The starting design is a 94-residue minibinder that lays its first and third helices against helices of translation initiation factor 2 from Bacillales.

Starting binder: SSISIIIIIIITLILPIIMLLGLSRFLNELIGDDDDDDDDDDEEDEEAAKSLAEEAAKLDDDEEAAKKLLKKASKLLEKIIKKTRRKIRKIINQ

Target: MTSKEKKTGQSAESTDIQIDRLAYLGTVITVLGYALSAIAEGLELKALEQQKEENFSSSELTKLHEQMDELTKEVRQLRRMLR

Predicted starting complex, target first:
């Protein structure tokens, strides 16, 4: 016998749901920014070990991480305002 | 091999692209203006993200194609980041 149960909490306020979603998205954006930084460092380390020159450089990933970090700050500011 | 690393990076970029597209479309609801230009641009970016994912899934042993796709993904992510920041600043400054 299989049963399907919905265990989701029900929020009555759509504004509260939107704020909660913004908070979770902000956290996800932060984690993805750190992942980009980690990949950029790993790529740089691998290039040094292989002594390769590549057209694509880790600097582009580092710049994306910086932009993601700024975005995270702005999401936090927005969340404060909507509170 | 180096192509495997490039493919992994492309897939890793696709995730933030998708997440930020969702955030950007969500922010349209907070702005409250139905600007046809924003809706068209968001749809265009969604199609570009789908194209990136499809191209990544079809990559063969062509390292140059993989590098070009990585650059394309990086540029799309940068565009979506800037658009999302613009929308946030619009909401904050209202």
């Amino acid at each position: 016998m299989t049963s399907k149960e919905k265990k989701t909490g029900q929020s009555a306020e759509s504004t509260d749901i939107q704020i909660d979603r913004l908070a979770y998205l902000g956290t996800v954006i932060t984690v993805l920014g750190y992942a980009l930084s980690a990949i950029a460092e790993g790529l740089e380390l691998k290039a040094l070990e292989q002594q390769k020159e590549e057209n694509f450089s880790s600097s582009e990933l580092t710049k994306l991480h910086e932009q993601m970090d700024e975005l995270t700050k702005e999401v936090r500011q927005l969340r404060r305002m909507l509170r | 091999s180096s192509i495997s690393i490039i493919i992994i990076i492309i897939i890793t970029l696709i995730l933030p692209i998708i997440m930020l597209l969702g955030l950007s479309r969500f922010l349209n609801e907070l702005i409250g203006d139905d600007d046809d230009d924003d809706d068209d641009d968001d749809e265009e970016d969604e199609e570009a993200a789908k194209s990136l994912a499809e191209e990544a899934a079809k990559l063969d042993d062509d390292e140059e194609a993989a590098k070009k796709l990585l650059k394309k993904a990086s540029k799309l992510l940068e565009k979506i980041i800037k658009k999302t920041r613009r929308k946030i600043r619009k909401i904050i400054n209202q």

The binder's first helix covers a hydrophobic stretch that includes target Leu25, Val28, Leu32 and Ile39. Its third helix follows target Leu64, Leu71 and Leu78, with salt bridges to target Glu60 and Glu74 alongside. All structures and binding outcomes here are predictions about the interface, untested by experiment. Each trial introduces mutations into the best binder so far, called the parent sequence, and is compared with it.

Trial 1 makes Ile81Tyr in the third helix, where isoleucine rests against target Gln67 and Met68. Predicted binding is weaker. Tyrosine keeps only Gln67, and several first-helix contacts rearrange, suggesting that the larger ring disturbs how both helices sit.

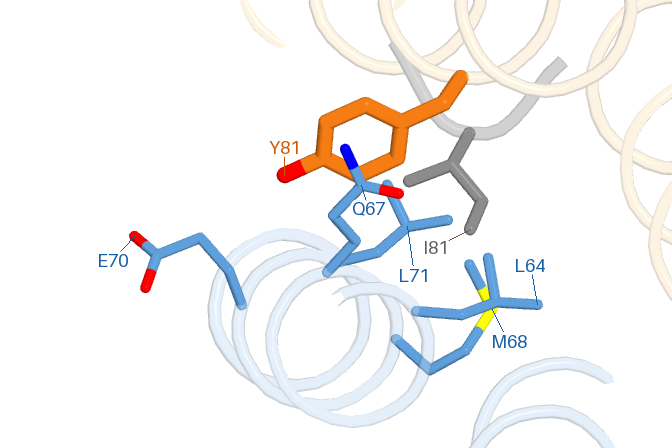
Ile81Tyr near target Gln67 and Met68, with the old side chain gray, the new one orange and target residues blue. The close-ups each come from a single predicted structure, whose polar contacts are dashed; the text counts only contacts that most of the models share.

Trial 2 pairs Met19Phe, at a contact with target Val28, and Arg89Asn, at a salt bridge to target Glu74. Predicted affinity decreases sharply, and no reliable pose emerges. Either the rigid ring or the lost charge could be responsible.

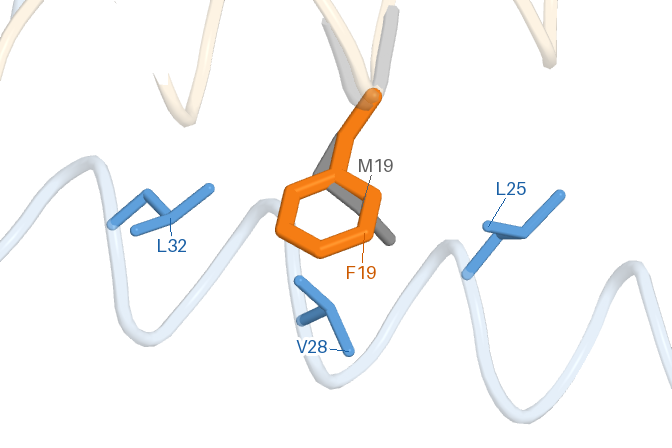
Met19Phe overlaid on the parent pose, near target Leu25, Val28 and Leu32.

In trial 3, Ser74Leu replaces a serine that only grazes target Glu60 and Leu64. The mutation is computed to be unfavorable. The binder's placement becomes uncertain, perhaps because leucine needs more room than this site offers.

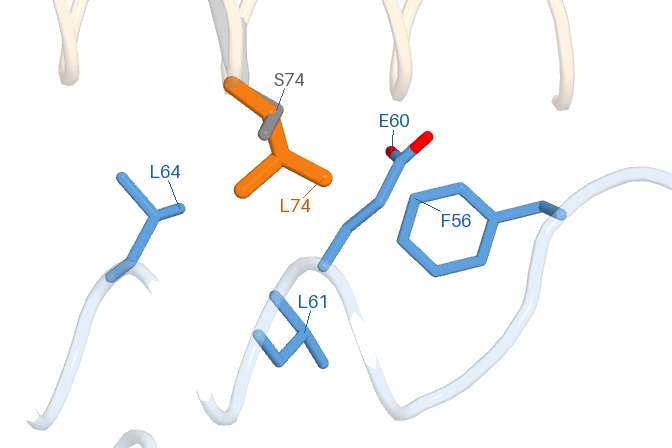
Ser74Leu overlaid on the parent pose, near target Glu60 and Leu64.

Trial 4 tests Ile92Arg near the binder's C-terminus, where isoleucine touches target Gln77 and Met81. Predicted binding is about the same, so the parent sequence stays. Arginine hydrogen-bonds to Gln77 and still meets Met81, apparently an even trade.

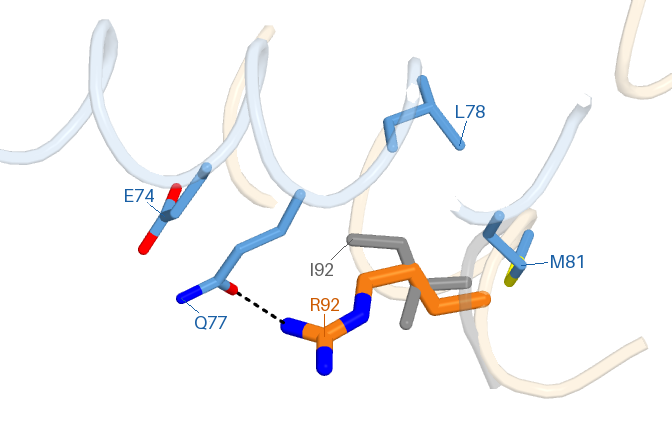
Ile92Arg beside target Gln77 and Met81.

Trial 5, Glu29Thr, shortens a first-helix residue that brushes target Gln18. Predicted affinity hardly moves, and the mutation is not kept. Threonine makes no lasting contact, but there was probably little to lose.

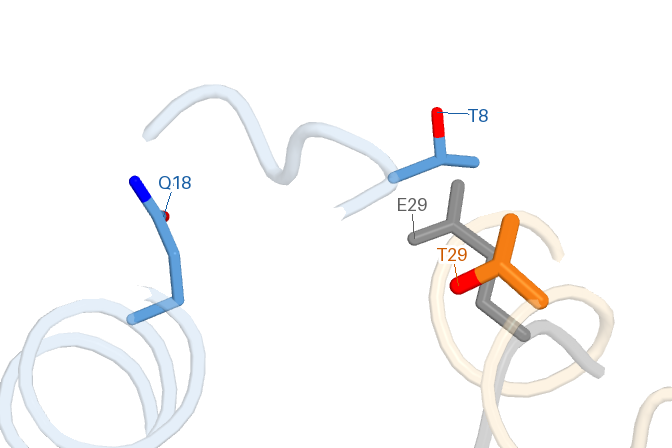
Glu29Thr with target Thr8 and Gln18.

Lys71Arg, in trial 6, changes the binder's salt-bridge partner for target Glu60. It is computed to be neutral and is set aside. Arginine only skims target Phe56 and Glu60, suggesting that this bridge contributes little.

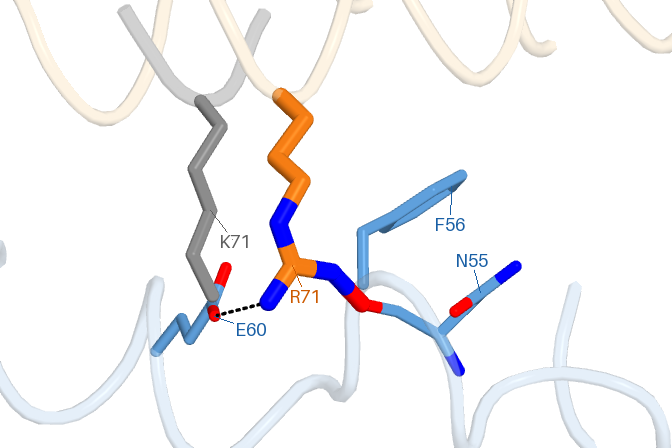
Lys71Arg near target Phe56 and Glu60.

Trial 7 combines Glu78Trp and Arg85Phe. The glutamate touches target Leu64 and hydrogen-bonds to target Gln67, while the arginine lies on target Leu71 and pairs with target Glu74. Predicted binding is far weaker, with no dependable pose. Bulky aromatics cannot replace those polar interactions directly, though the two effects cannot be separated here.

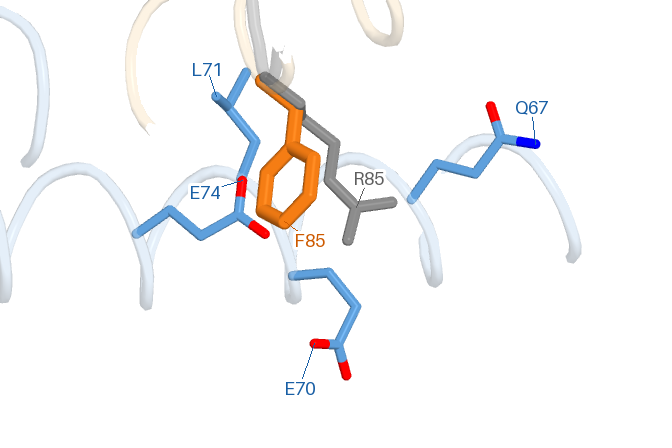
Arg85Phe overlaid on the parent pose, near target Leu71 and Glu74.

In trial 8, Ile88Gly removes a side chain nestled among target Glu74, Val75 and Leu78. This is computed to be strongly unfavorable. The binder has no well-defined placement, probably because glycine both empties a hydrophobic contact and loosens the helix.

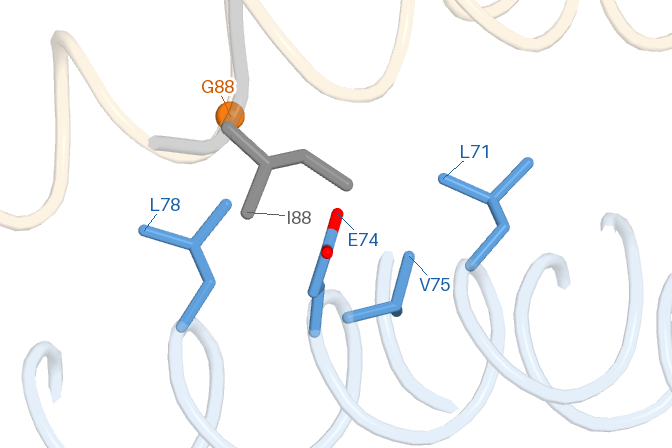
Ile88Gly among target Glu74, Val75 and Leu78.

Trial 9 introduces Leu77Pro where the third helix meets target Leu64. Predicted affinity decreases greatly, and the pose is unresolved. Proline lacks the backbone NH needed for helical hydrogen bonding, so it may distort the helix as well as remove leucine's packing.

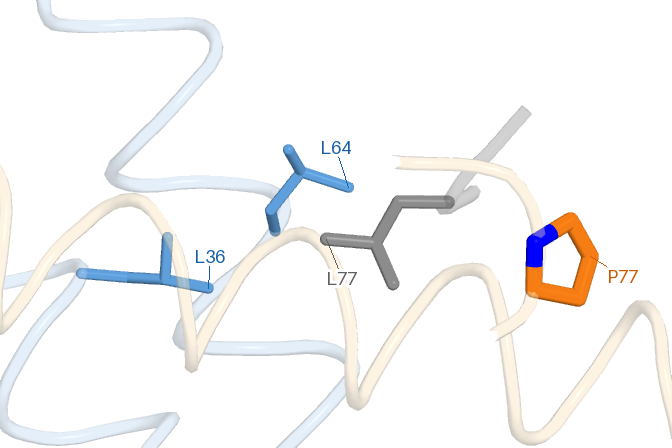
Leu77Pro overlaid on the parent pose, near target Leu36 and Leu64.

Trial 10, Phe26Ala, takes away a first-helix ring that leans on target Gln18. Predicted binding is essentially unchanged, and the parent sequence stands. Alanine scarcely reaches target Gln18 and Arg21, which implies that the ring brings little net benefit.

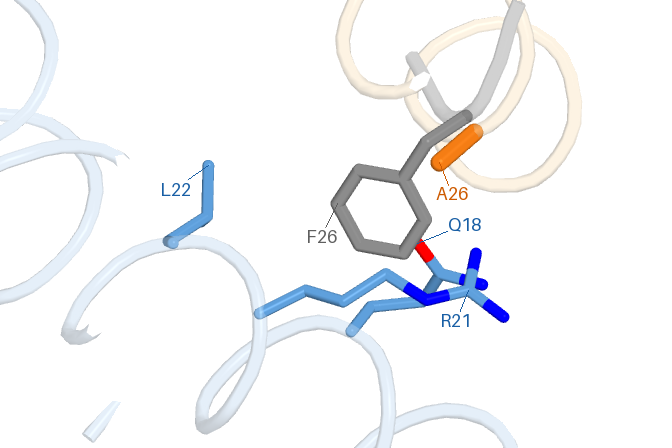
Phe26Ala near target Gln18, Arg21 and Leu22.

Trial 11 makes Arg85Gln alone, at the contact with target Leu71 and Glu74. Predicted binding is much weaker, and no trustworthy pose remains. Glutamine is polar and suits helices, so the likely loss is arginine's charge and reach.

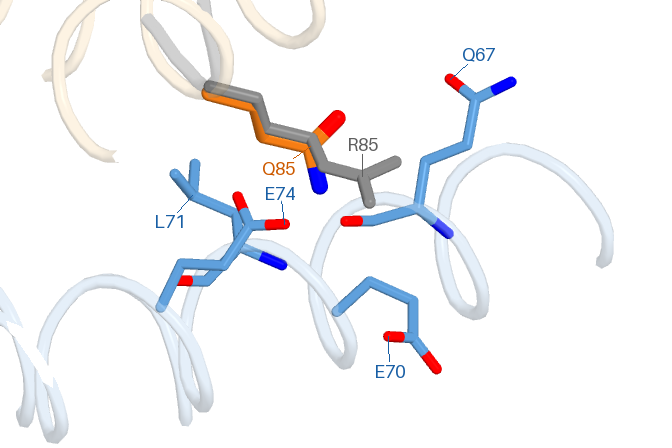
Arg85Gln overlaid on the parent pose, near target Leu71 and Glu74.

Trial 12 returns to the ring beside target Gln18 with Phe26Ile. Predicted affinity increases, and this becomes the parent sequence. Isoleucine lies against target Arg21, while binder Glu29 gains a hydrogen bond to Gln18 and binder Leu30 also meets it. Binder Leu13 loses target Leu61. A compact, branched side chain may let this end of the helix settle closer while supplying packing that alanine cannot.

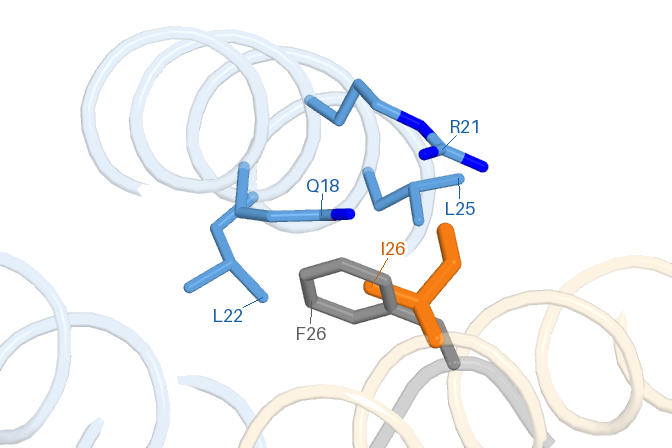
Phe26Ile with target Gln18, Arg21, Leu22 and Leu25.

Trial 13 couples Ser2Asn, at a position with no stable target contact, with Thr84Asn, next to target Leu71. The pair is computed to be favorable, and both are carried forward. Binder Asn2 lightly touches target Lys46, and binder Asn84 retains Leu71, which binder Leu23 and Ile81 now also reach. Closer packing there may explain the gain, but neither mutation can be credited alone.

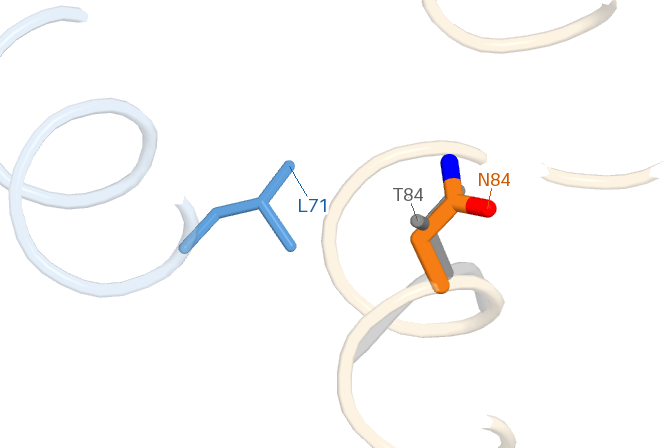
Thr84Asn beside target Leu71.

In trial 14, Pro16Ser replaces a first-helix proline seated against target Leu32 and Met68. Predicted binding is stronger, and serine enters the parent sequence. It has only faint contact with those residues, but binder Thr12 gains target Leu36 and binder Leu23 gains target Val75. The benefit is plausibly in the backbone, since a more regular helix could position other side chains better.

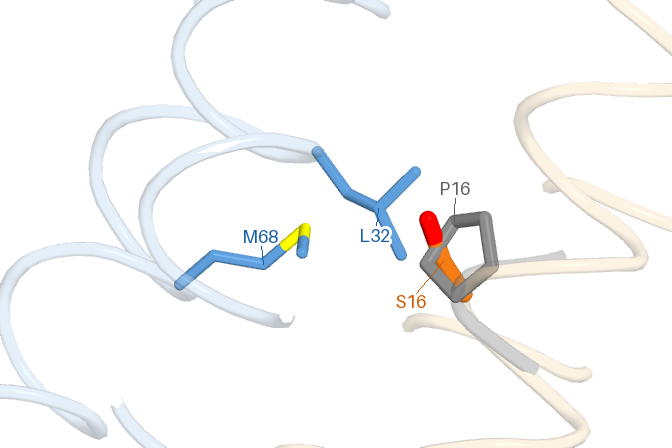
Pro16Ser near target Leu32 and Met68.

Trial 15 tests Ile26Trp, where isoleucine now contacts target Gln18, Arg21, Leu22 and Leu25. Predicted affinity decreases. Tryptophan misses Leu22, binder Glu29 loses its hydrogen bond, and binder Leu23 leaves target Leu71 and Val75. The large ring may prop the helix away from the target.

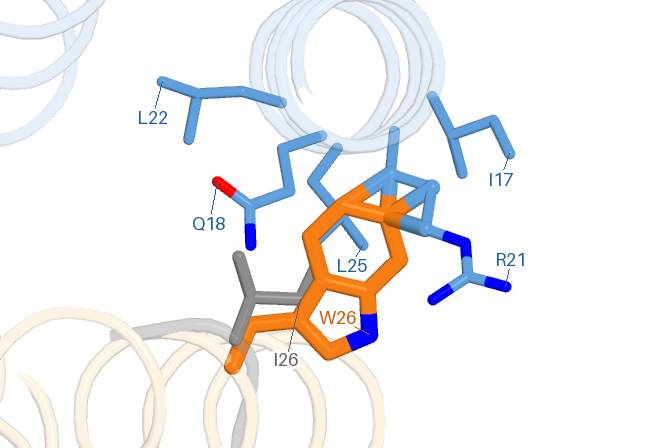
Ile26Trp with target Gln18, Arg21, Leu22 and Leu25.

Trial 16 joins Ile3Leu, at a position without a persistent contact, to Leu70Ala, where leucine now just brushes target Ser57. The result is computed to be neutral, and neither is kept. Binder Leu3 stays uninvolved, while binder Ala70 and Ile9 meet target Phe56. Both mutated sites seem peripheral.

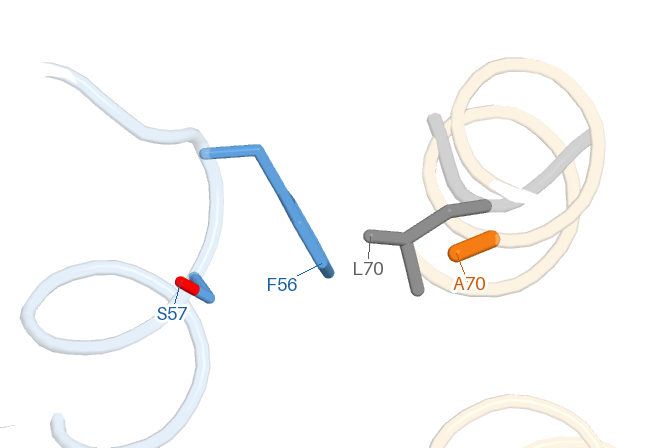
Leu70Ala near target Phe56 and Ser57.

In trial 17, Arg85Asn again replaces the arginine spanning target Leu71 and Glu74. Predicted affinity decreases steeply, and the binder cannot be placed reliably. As with glutamine, a shorter, neutral amide seems unable to stand in for the salt bridge.

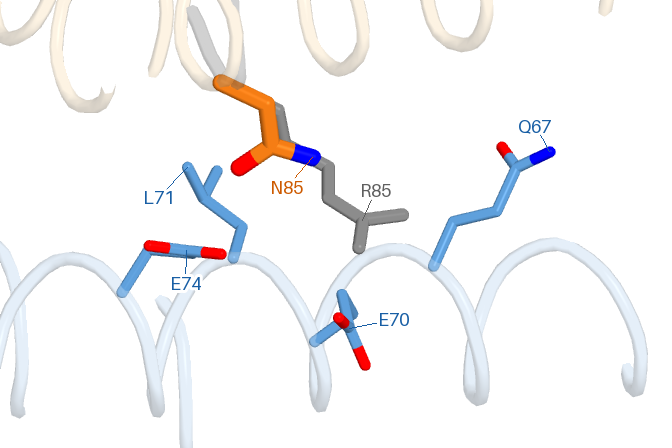
Arg85Asn near target Leu71 and Glu74.

Trial 18 alters both binding helices. Leu23Tyr changes a contact with target Leu25, Leu71 and Val75, and Ile81Leu one with target Gln67 and Met68. The combination is computed to be highly unfavorable and yields no convincing pose. Tyrosine may crowd a hydrophobic site, although the altered branching at binder position 81 could also matter.

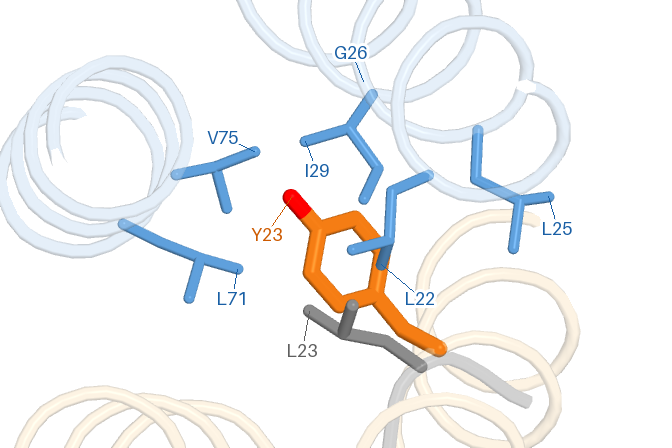
Leu23Tyr among target Leu25, Leu71 and Val75.

Trial 19 makes Asn84Met and Arg85Met. Both original residues touch target Leu71, and the arginine also pairs with target Glu74. Predicted binding is far weaker. Both methionines keep Leu71 and binder Met85 adds target Glu70, but the salt bridge disappears and binder Leu23 loses target Val75. The earlier single mutations point to the loss of arginine, though binder Met84 may contribute.

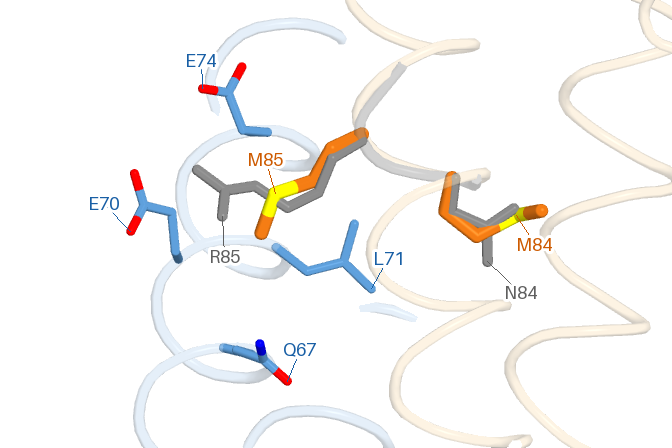
Asn84Met and Arg85Met near target Glu70, Leu71 and Glu74.

The best design is the parent sequence from trial 14, carrying Ser2Asn, Pro16Ser, Phe26Ile and Thr84Asn. Its predicted binding is far stronger than that of the starting design, and its interface is modelled with confidence.

Final binder: SNISIIIIIIITLILSIIMLLGLSRILNELIGDDDDDDDDDDEEDEEAAKSLAEEAAKLDDDEEAAKKLLKKASKLLEKIIKKNRRKIRKIINQ

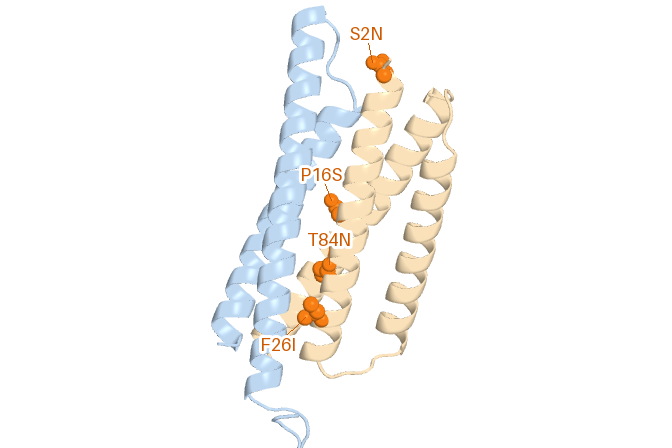
The final complex, with the target pale blue, the binder pale orange and the changed side chains as orange spheres.

The predictions favor two regular helices presenting aliphatic side chains to the target's hydrophobic surface. Binder Ile9, Leu13, Met19, Leu20 and Leu23 supply these on the first helix, and Leu77, Ile81, Ile88 and Ile91 on the third. The clearest polar preference is for binder Arg85, long and positively charged, opposite target Glu74. Within the binder, position 26 does best with a medium, branched side chain, serine is preferred to proline at 16, and asparagines at 2 and 84 are favored as a pair. Positions 3, 29, 70, 71 and 92 tolerate the substitutions tried.

The same predictions argue against a neutral residue at binder position 85, proline at 77, glycine at 88, leucine at 74, tyrosine at 81 and tryptophan at 26. Aromatics at 19, 23 and 78, and the loss of binder Arg89, are also suspect, though they were tried only alongside other mutations.